Mutating an antibody Fv against a Pseudonocardia ACT domain-containing protein

Target, an ACT domain-containing protein from Pseudonocardia: MSITADRPTTFSFPTTSGGPADIAARMPRRHTVVTGDGIDGVMQLATALQTCGRTLREFSVDVREGVAYSSVTCTMSMTPAEADEFESRMLALPGVLAVDPY

Starting Fv, numbered sequentially along each chain: VH: EVQLVESGGGLVQPGGSLRLSCAASGFYFQLFQMNWVRQAPGKGLEWVGEIRAALQSSTTHYAESVKGRFTISRDDSKNSLYLQMNSLKTEDTAVYYCARLQDPHVKISPDLTEFEPWGQGTTVTVSS VL: DIVMTQTPLSLSVTPGQPASISCKSSQSLVYSNGKTYLNWVLQKPGQSPQRLIYEVSNRDSGVPDRFSGSGSGTDFTLKISRVEAEDVGVYYCMQTLSPPTFGQGTKLEIK

All structures and binding outcomes here are computed predictions, not experimental measurements.

Q: Is the heavy-chain Val106→Ile variant predicted to bind more poorly than the starting design?

A: No, it is predicted to bind better. In CDR-H3, Val106 rests against target Asp100. Isoleucine keeps that contact and also reaches target Ala98, so its extra carbon probably fills a small gap. This variant becomes the template, the best design so far, on which further mutations are made.

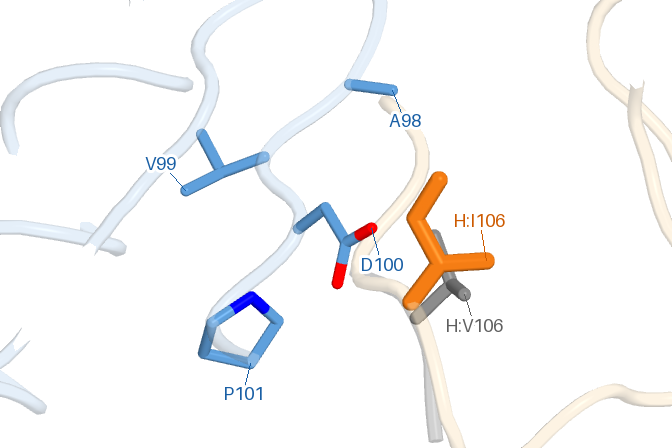
Heavy-chain Val106→Ile near target Ala98 and Asp100, with the old side chain gray, the new one orange and target residues blue. Throughout, dashed lines are the polar contacts of just the one model drawn; the text follows the consensus of the predictions, so the two can differ.

Q: If heavy-chain Leu31→Tyr and Ser109→Met are introduced, does predicted binding go down?

A: Yes, it drops sharply. Leu31 in CDR-H1 lies against target Val34, Tyr69 and Leu97, while Ser109 in CDR-H3 touches Leu97 and shares a backbone hydrogen bond with it. The variant cannot be placed reliably on the target. Tyrosine may crowd that hydrophobic patch, but either mutation could be responsible.

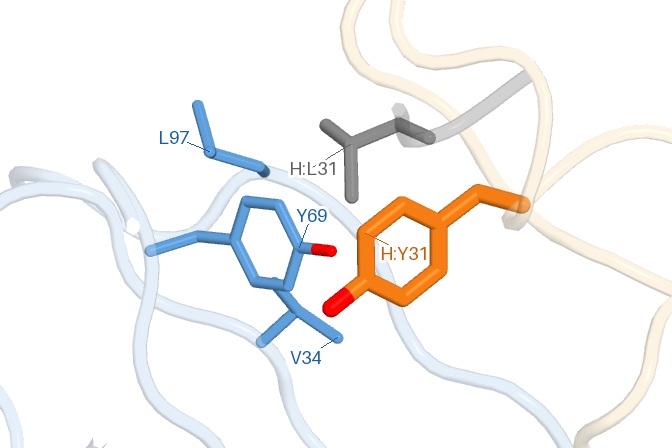
Heavy-chain Leu31→Tyr near target Val34, Tyr69 and Leu97.

Q: How should heavy-chain Lys107→His with Ile108→Trp rank against the template in predicted binding?

A: Far below it. In CDR-H3, Lys107 forms salt bridges with Asp84 and Glu87 on a target helix, while Ile108 only grazes target Leu91, Leu97 and Ala98. No dependable bound structure emerges. Histidine, shorter and mostly neutral, would probably give up the salt bridges, though tryptophan's bulk may also matter.

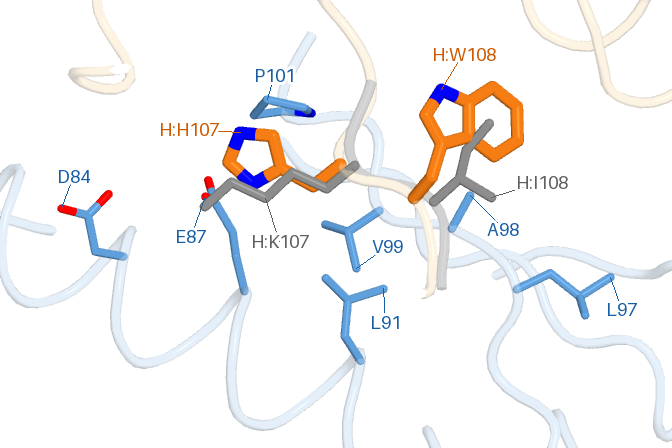
Heavy-chain Lys107→His and Ile108→Trp near target Asp84, Glu87, Leu91 and Ala98.

Q: After the heavy-chain Leu55→Tyr mutation, is binding expected to fall?

A: Yes, it is expected to fall. Leu55 in CDR-H2 contacts target Thr32 and Asp100. Tyrosine keeps both and adds target Val34, but heavy-chain Lys107 loses touch with target Leu91. The larger ring may gain locally while disturbing the fit elsewhere.

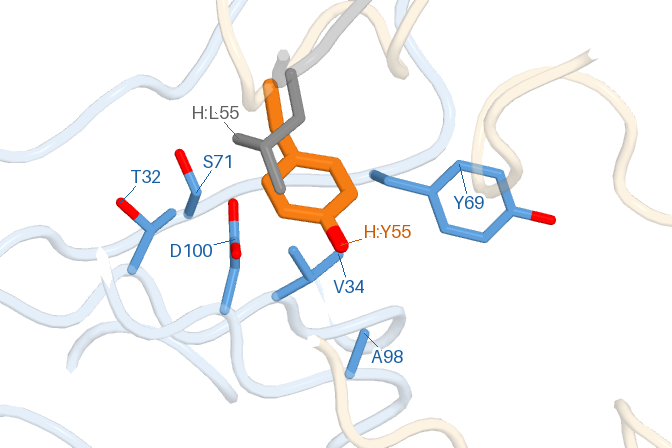
Heavy-chain Leu55→Tyr near target Thr32, Val34 and Asp100.

Q: Is the heavy-chain Ile106→Tyr variant modelled as a poorer binder than the template?

A: Yes, a much poorer one. Ile106 sits against target Ala98 and Asp100, whereas tyrosine leaves the binding mode uncertain. A space that accepts the step from valine to isoleucine seems too tight for an aromatic ring.

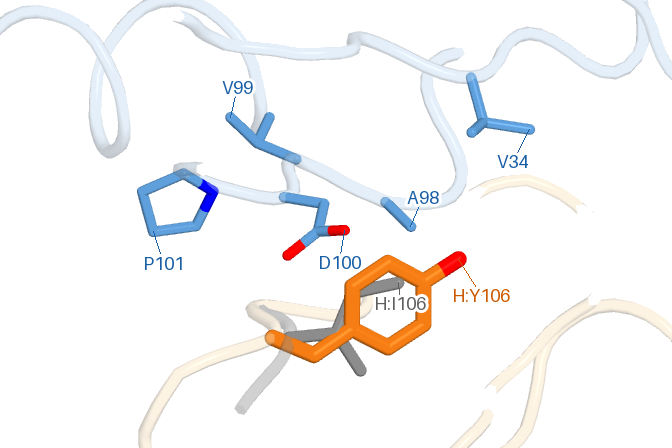
Heavy-chain Ile106→Tyr near target Ala98 and Asp100.

Q: If heavy-chain Tyr28→Met and Ser109→Arg are introduced, does computed binding go down?

A: No, it goes up. At CDR-H1 position 28, methionine keeps tyrosine's contact with target Leu97 but, in this model, not the one with Ala68. Arg109 retains serine's packing and backbone hydrogen bond with Leu97, and heavy-chain Leu55 gains target Val34. These contacts do not clearly explain the gain or single out either mutation. Both join the template.

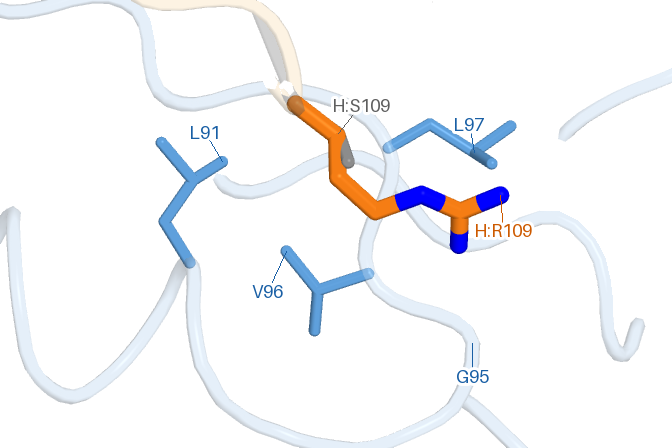
Heavy-chain Ser109→Arg near target Leu91, Val96 and Leu97.

Q: Where does heavy-chain Gln56→Phe rank against the template in predicted binding?

A: Below it. Gln56 in CDR-H2 just brushes target Asp100. Phenylalanine covers target Thr32, Val34 and Asp100, and heavy-chain Met28 picks up target Tyr69. However, heavy-chain Leu55 loses Thr32 and Asp100, suggesting that the ring displaces a neighbour better suited to that surface.

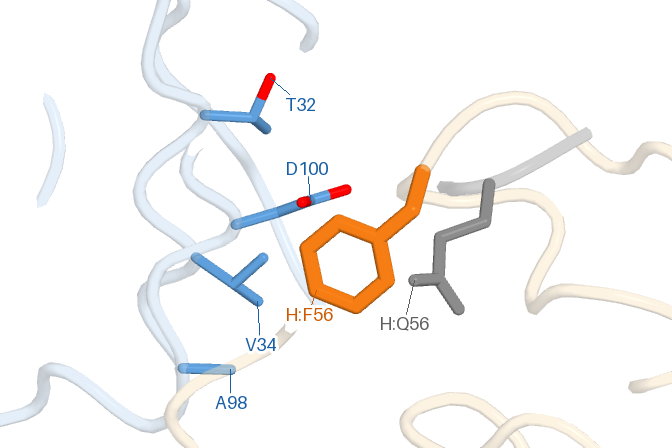
Heavy-chain Gln56→Phe near target Thr32, Val34 and Asp100.

Q: After heavy-chain Ile106→Val and Arg109→Gly, does predicted binding weaken?

A: Yes, greatly. Ile106 contacts target Ala98 and Asp100, and Arg109 pairs with target Leu97, but the variant has no trustworthy placement. Valine undoes an earlier gain, and flexible glycine may loosen the backbone pairing. Their shares cannot be separated.

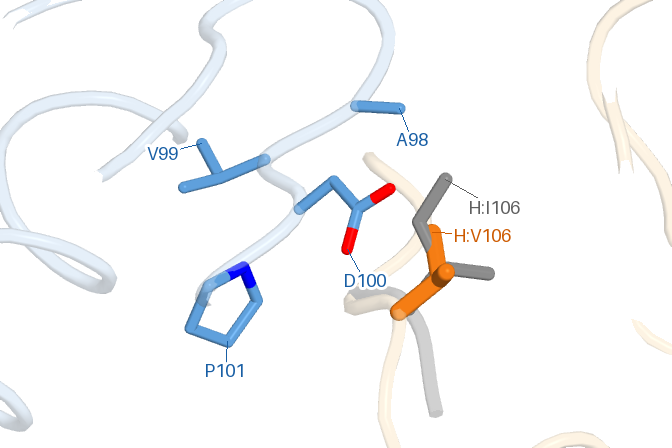
Heavy-chain Ile106→Val near target Ala98 and Asp100.

Q: Is the variant with heavy-chain Leu31→Gly and Leu112→Phe predicted to be a poorer binder than the template?

A: Yes, far poorer. Leu31 and CDR-H3 Leu112 both press on target Leu97, and Leu31 also meets target Tyr69. The new contacts are uncertain. Glycine removes a hydrophobic side chain and phenylalanine enlarges another, and either could spoil the fit around Leu97.

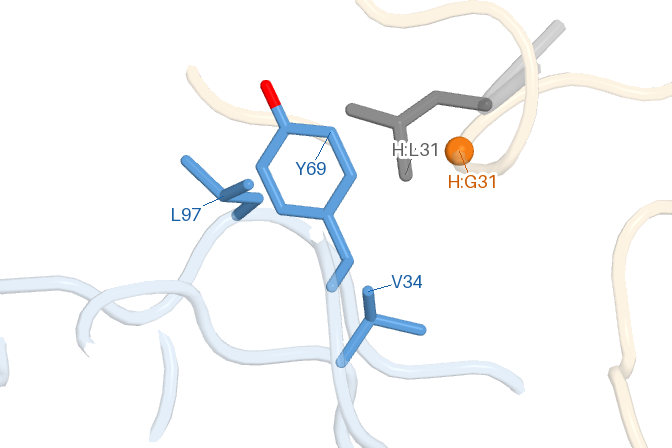
Heavy-chain Leu31→Gly near target Tyr69 and Leu97.

Q: If heavy-chain Leu55→Gly and Ile106→Trp are introduced, does modelled binding drop?

A: Yes, steeply. Leu55 covers target Thr32, Val34 and Asp100, and Ile106 meets Ala98 and Asp100. The variant yields no convincing complex. Tryptophan may be too large, as tyrosine seems to be at 106, while glycine has no side chain to replace leucine's packing.

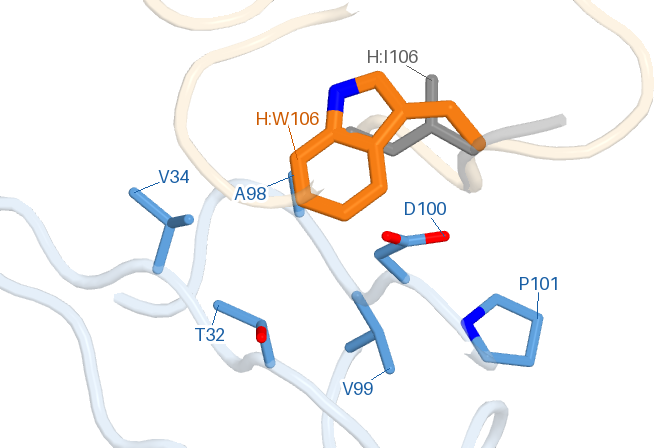
Heavy-chain Ile106→Trp near target Val34, Ala98 and Asp100.

Q: How should heavy-chain Ile108→Trp with Arg109→Lys rank against the template in computed binding?

A: Far below it. Tryptophan firms up isoleucine's light contact with target Ala98. Lysine keeps arginine's interactions with target Leu97, adds packing on Leu91 and Val96, and hydrogen bonds to the backbone of Leu91 and Leu93. Yet heavy-chain Leu55 loses target Asp100, and heavy-chain Ile106 loses Ala98. The added contacts may pull the loops out of a better arrangement.

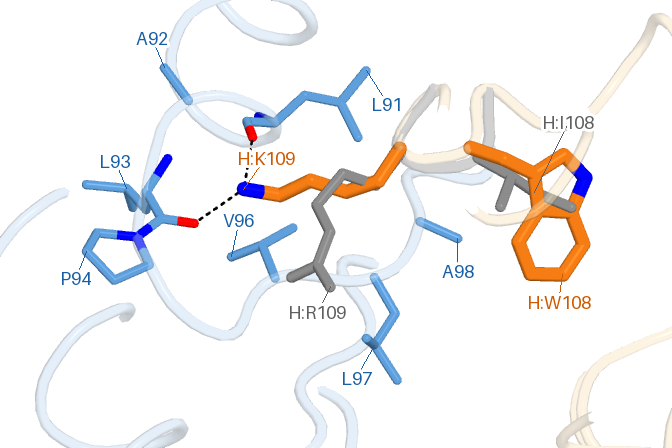
Heavy-chain Ile108→Trp and Arg109→Lys near target Leu91, Leu93, Leu97 and Ala98.

Q: After heavy-chain Leu55→Ala and Arg109→Tyr, is binding expected to go down?

A: Yes, a large fall is expected. The variant's position on the target is unresolved. Alanine is probably too short to span target Thr32, Val34 and Asp100 as leucine does, and tyrosine may disturb the backbone pairing that Arg109 makes with target Leu97.

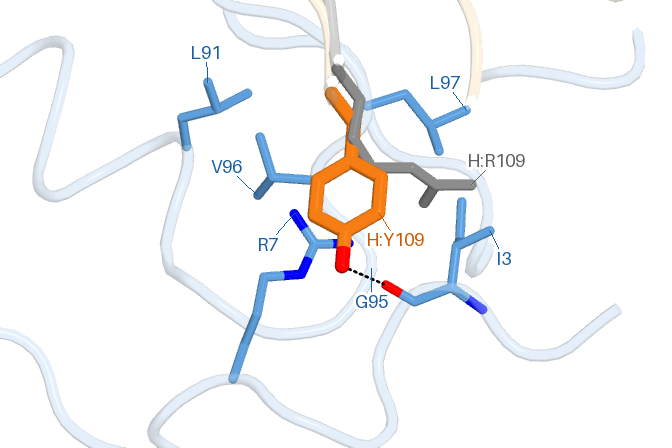
Heavy-chain Arg109→Tyr near target Leu91, Val96 and Leu97.

Q: Is the heavy-chain Met34→Leu variant predicted to bind more poorly than the template?

A: No, it is predicted to bind about equally well. Neither side chain at this CDR-H1 position makes a lasting contact with the target, which probably explains the indifference. The template keeps methionine.

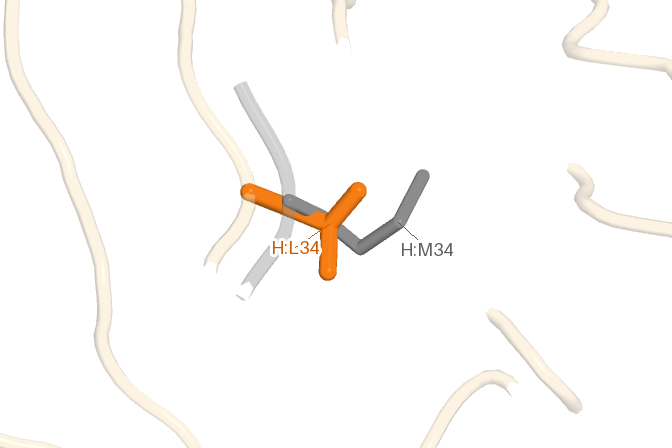
Heavy-chain Met34→Leu, with no target residue close enough to draw.

Q: If heavy-chain Leu55→Asn and Arg109→Ser are introduced, does predicted binding go down?

A: Yes, by a wide margin. No reliable complex is available to inspect. Polar asparagine may be a poor substitute for leucine against target Thr32, Val34 and Asp100. Serine pairs with target Leu97 in the starting design, as arginine does in the template, but this reversal could still contribute.

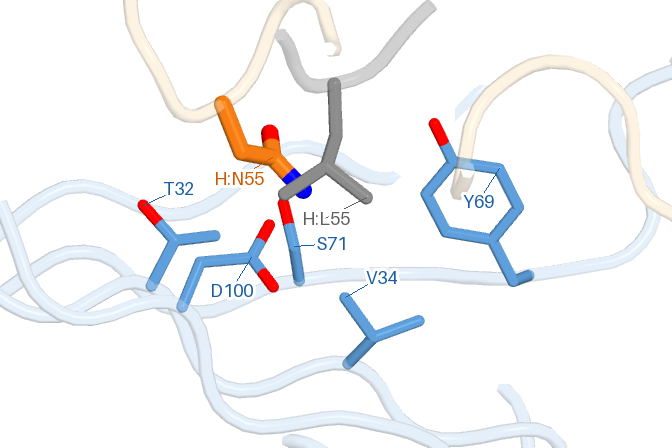
Heavy-chain Leu55→Asn near target Thr32, Val34 and Asp100.

Q: Where does heavy-chain Gln30→Leu with Ile108→Tyr rank against the template in predicted binding?

A: Above it. In CDR-H1, leucine lies against target Tyr69 just as glutamine does, and its nonpolar surface may suit that ring better. Tyr108 settles onto target Ala98, which isoleucine only skims, although heavy-chain Ile106 loses that residue. Either mutation could supply the gain, and both join the template.

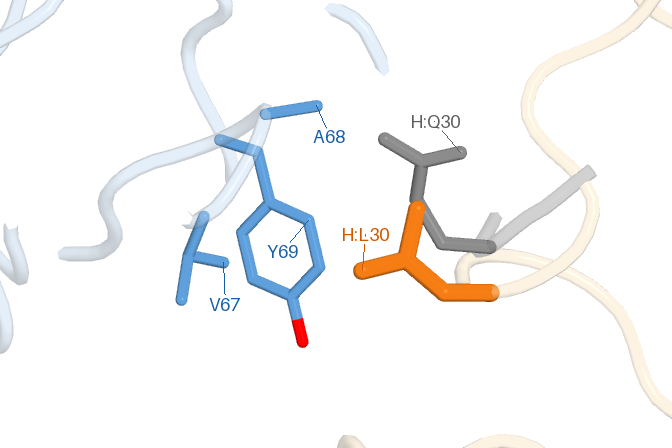
Heavy-chain Gln30→Leu near target Val67, Ala68 and Tyr69.

Q: After heavy-chain Tyr108→Ile and Arg109→Lys, does computed binding decline?

A: Yes, severely. Position 108 returns from packing on target Ala98 to glancing contact. Lysine keeps the Leu97 interactions and adds hydrogen bonds to the target backbone at Leu91, Leu93 and Val96. Meanwhile, heavy-chain Met28 and Leu31 lose target Ala68 and Tyr69, respectively. Both Lys109 variants thus gain bonds locally and lose packing elsewhere, which casts suspicion on lysine without isolating it.

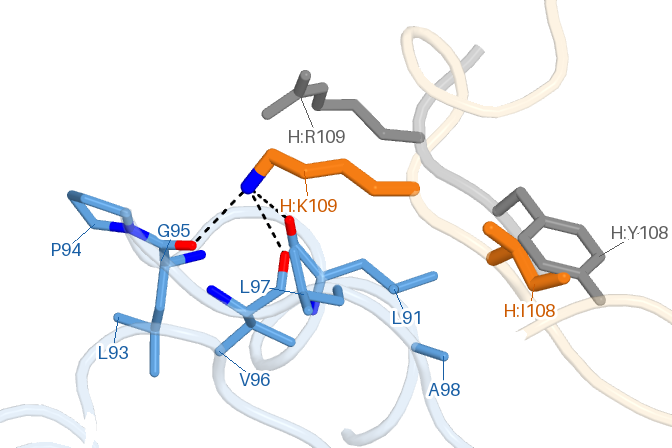
Heavy-chain Tyr108→Ile and Arg109→Lys near target Leu91, Leu93, Val96 and Ala98, with the old binder laid onto the new pose.

Q: Is the variant with heavy-chain His105→Trp and Lys107→Glu modelled as a poorer binder than the template?

A: Yes, much poorer. In CDR-H3, His105 skims target Val99, Asp100 and Pro101, and tryptophan skims only the latter two. Glu107 keeps the backbone hydrogen bond with target Val99, but loses the salt bridges to Asp84 and Glu87 and puts a negative charge beside Glu87. Charge reversal is the likelier cause, though it is not tested alone.

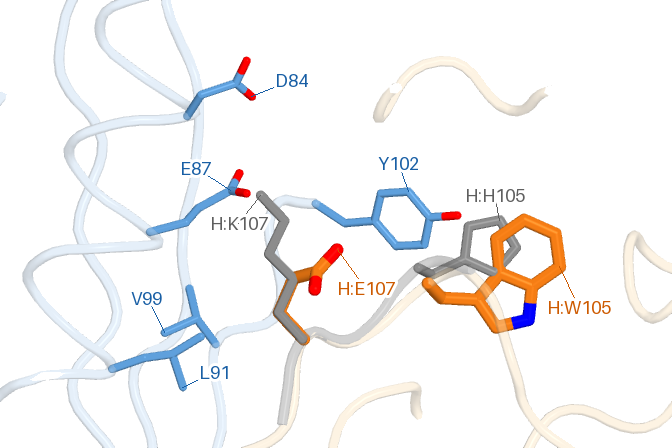
Heavy-chain His105→Trp and Lys107→Glu near target Asp84, Glu87 and Val99.

The best design carries heavy-chain Tyr28→Met, Gln30→Leu, Val106→Ile, Ile108→Tyr and Ser109→Arg, with no light-chain mutations. It is predicted to bind far better than the start, through a confidently modelled interface.

Its sequence: VH: EVQLVESGGGLVQPGGSLRLSCAASGFMFLLFQMNWVRQAPGKGLEWVGEIRAALQSSTTHYAESVKGRFTISRDDSKNSLYLQMNSLKTEDTAVYYCARLQDPHIKYRPDLTEFEPWGQGTTVTVSS VL: DIVMTQTPLSLSVTPGQPASISCKSSQSLVYSNGKTYLNWVLQKPGQSPQRLIYEVSNRDSGVPDRFSGSGSGTDFTLKISRVEAEDVGVYYCMQTLSPPTFGQGTKLEIK

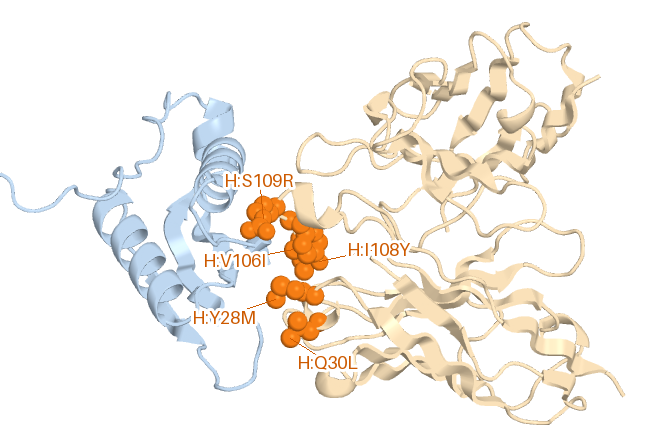
The final complex, with the target pale blue, the binder pale orange and side chains that differ from the start as orange spheres.

The predictions favor a heavy-chain CDR-H3 that pairs with a target strand, through backbone hydrogen bonds from position 107 to Val99 and from 109 to Leu97. They favor lysine at 107, facing the target's acidic Asp84 and Glu87, and a medium aliphatic side chain, isoleucine, at 106. Tyrosine at 108, over target Ala98, and arginine at 109 also appear favorable, though each gain comes with a partner mutation.

Around this loop, the predictions favor moderately sized hydrophobic side chains. Heavy-chain Met28, Leu30, Leu31 and Leu112 together cover target Ala68, Tyr69 and Leu97, while heavy-chain Leu55 meets target Val34 and Asp100. The aromatic rings tried at heavy-chain 55, 56 and 106 are disfavored. So, on the weaker evidence of paired mutations, are shrinking Leu31 or Leu55, removing the positive charge at 107, and placing tryptophan at 108 or lysine at 109. Extra contacts at one position often cost packing at another, so each mutation is best judged across the whole interface.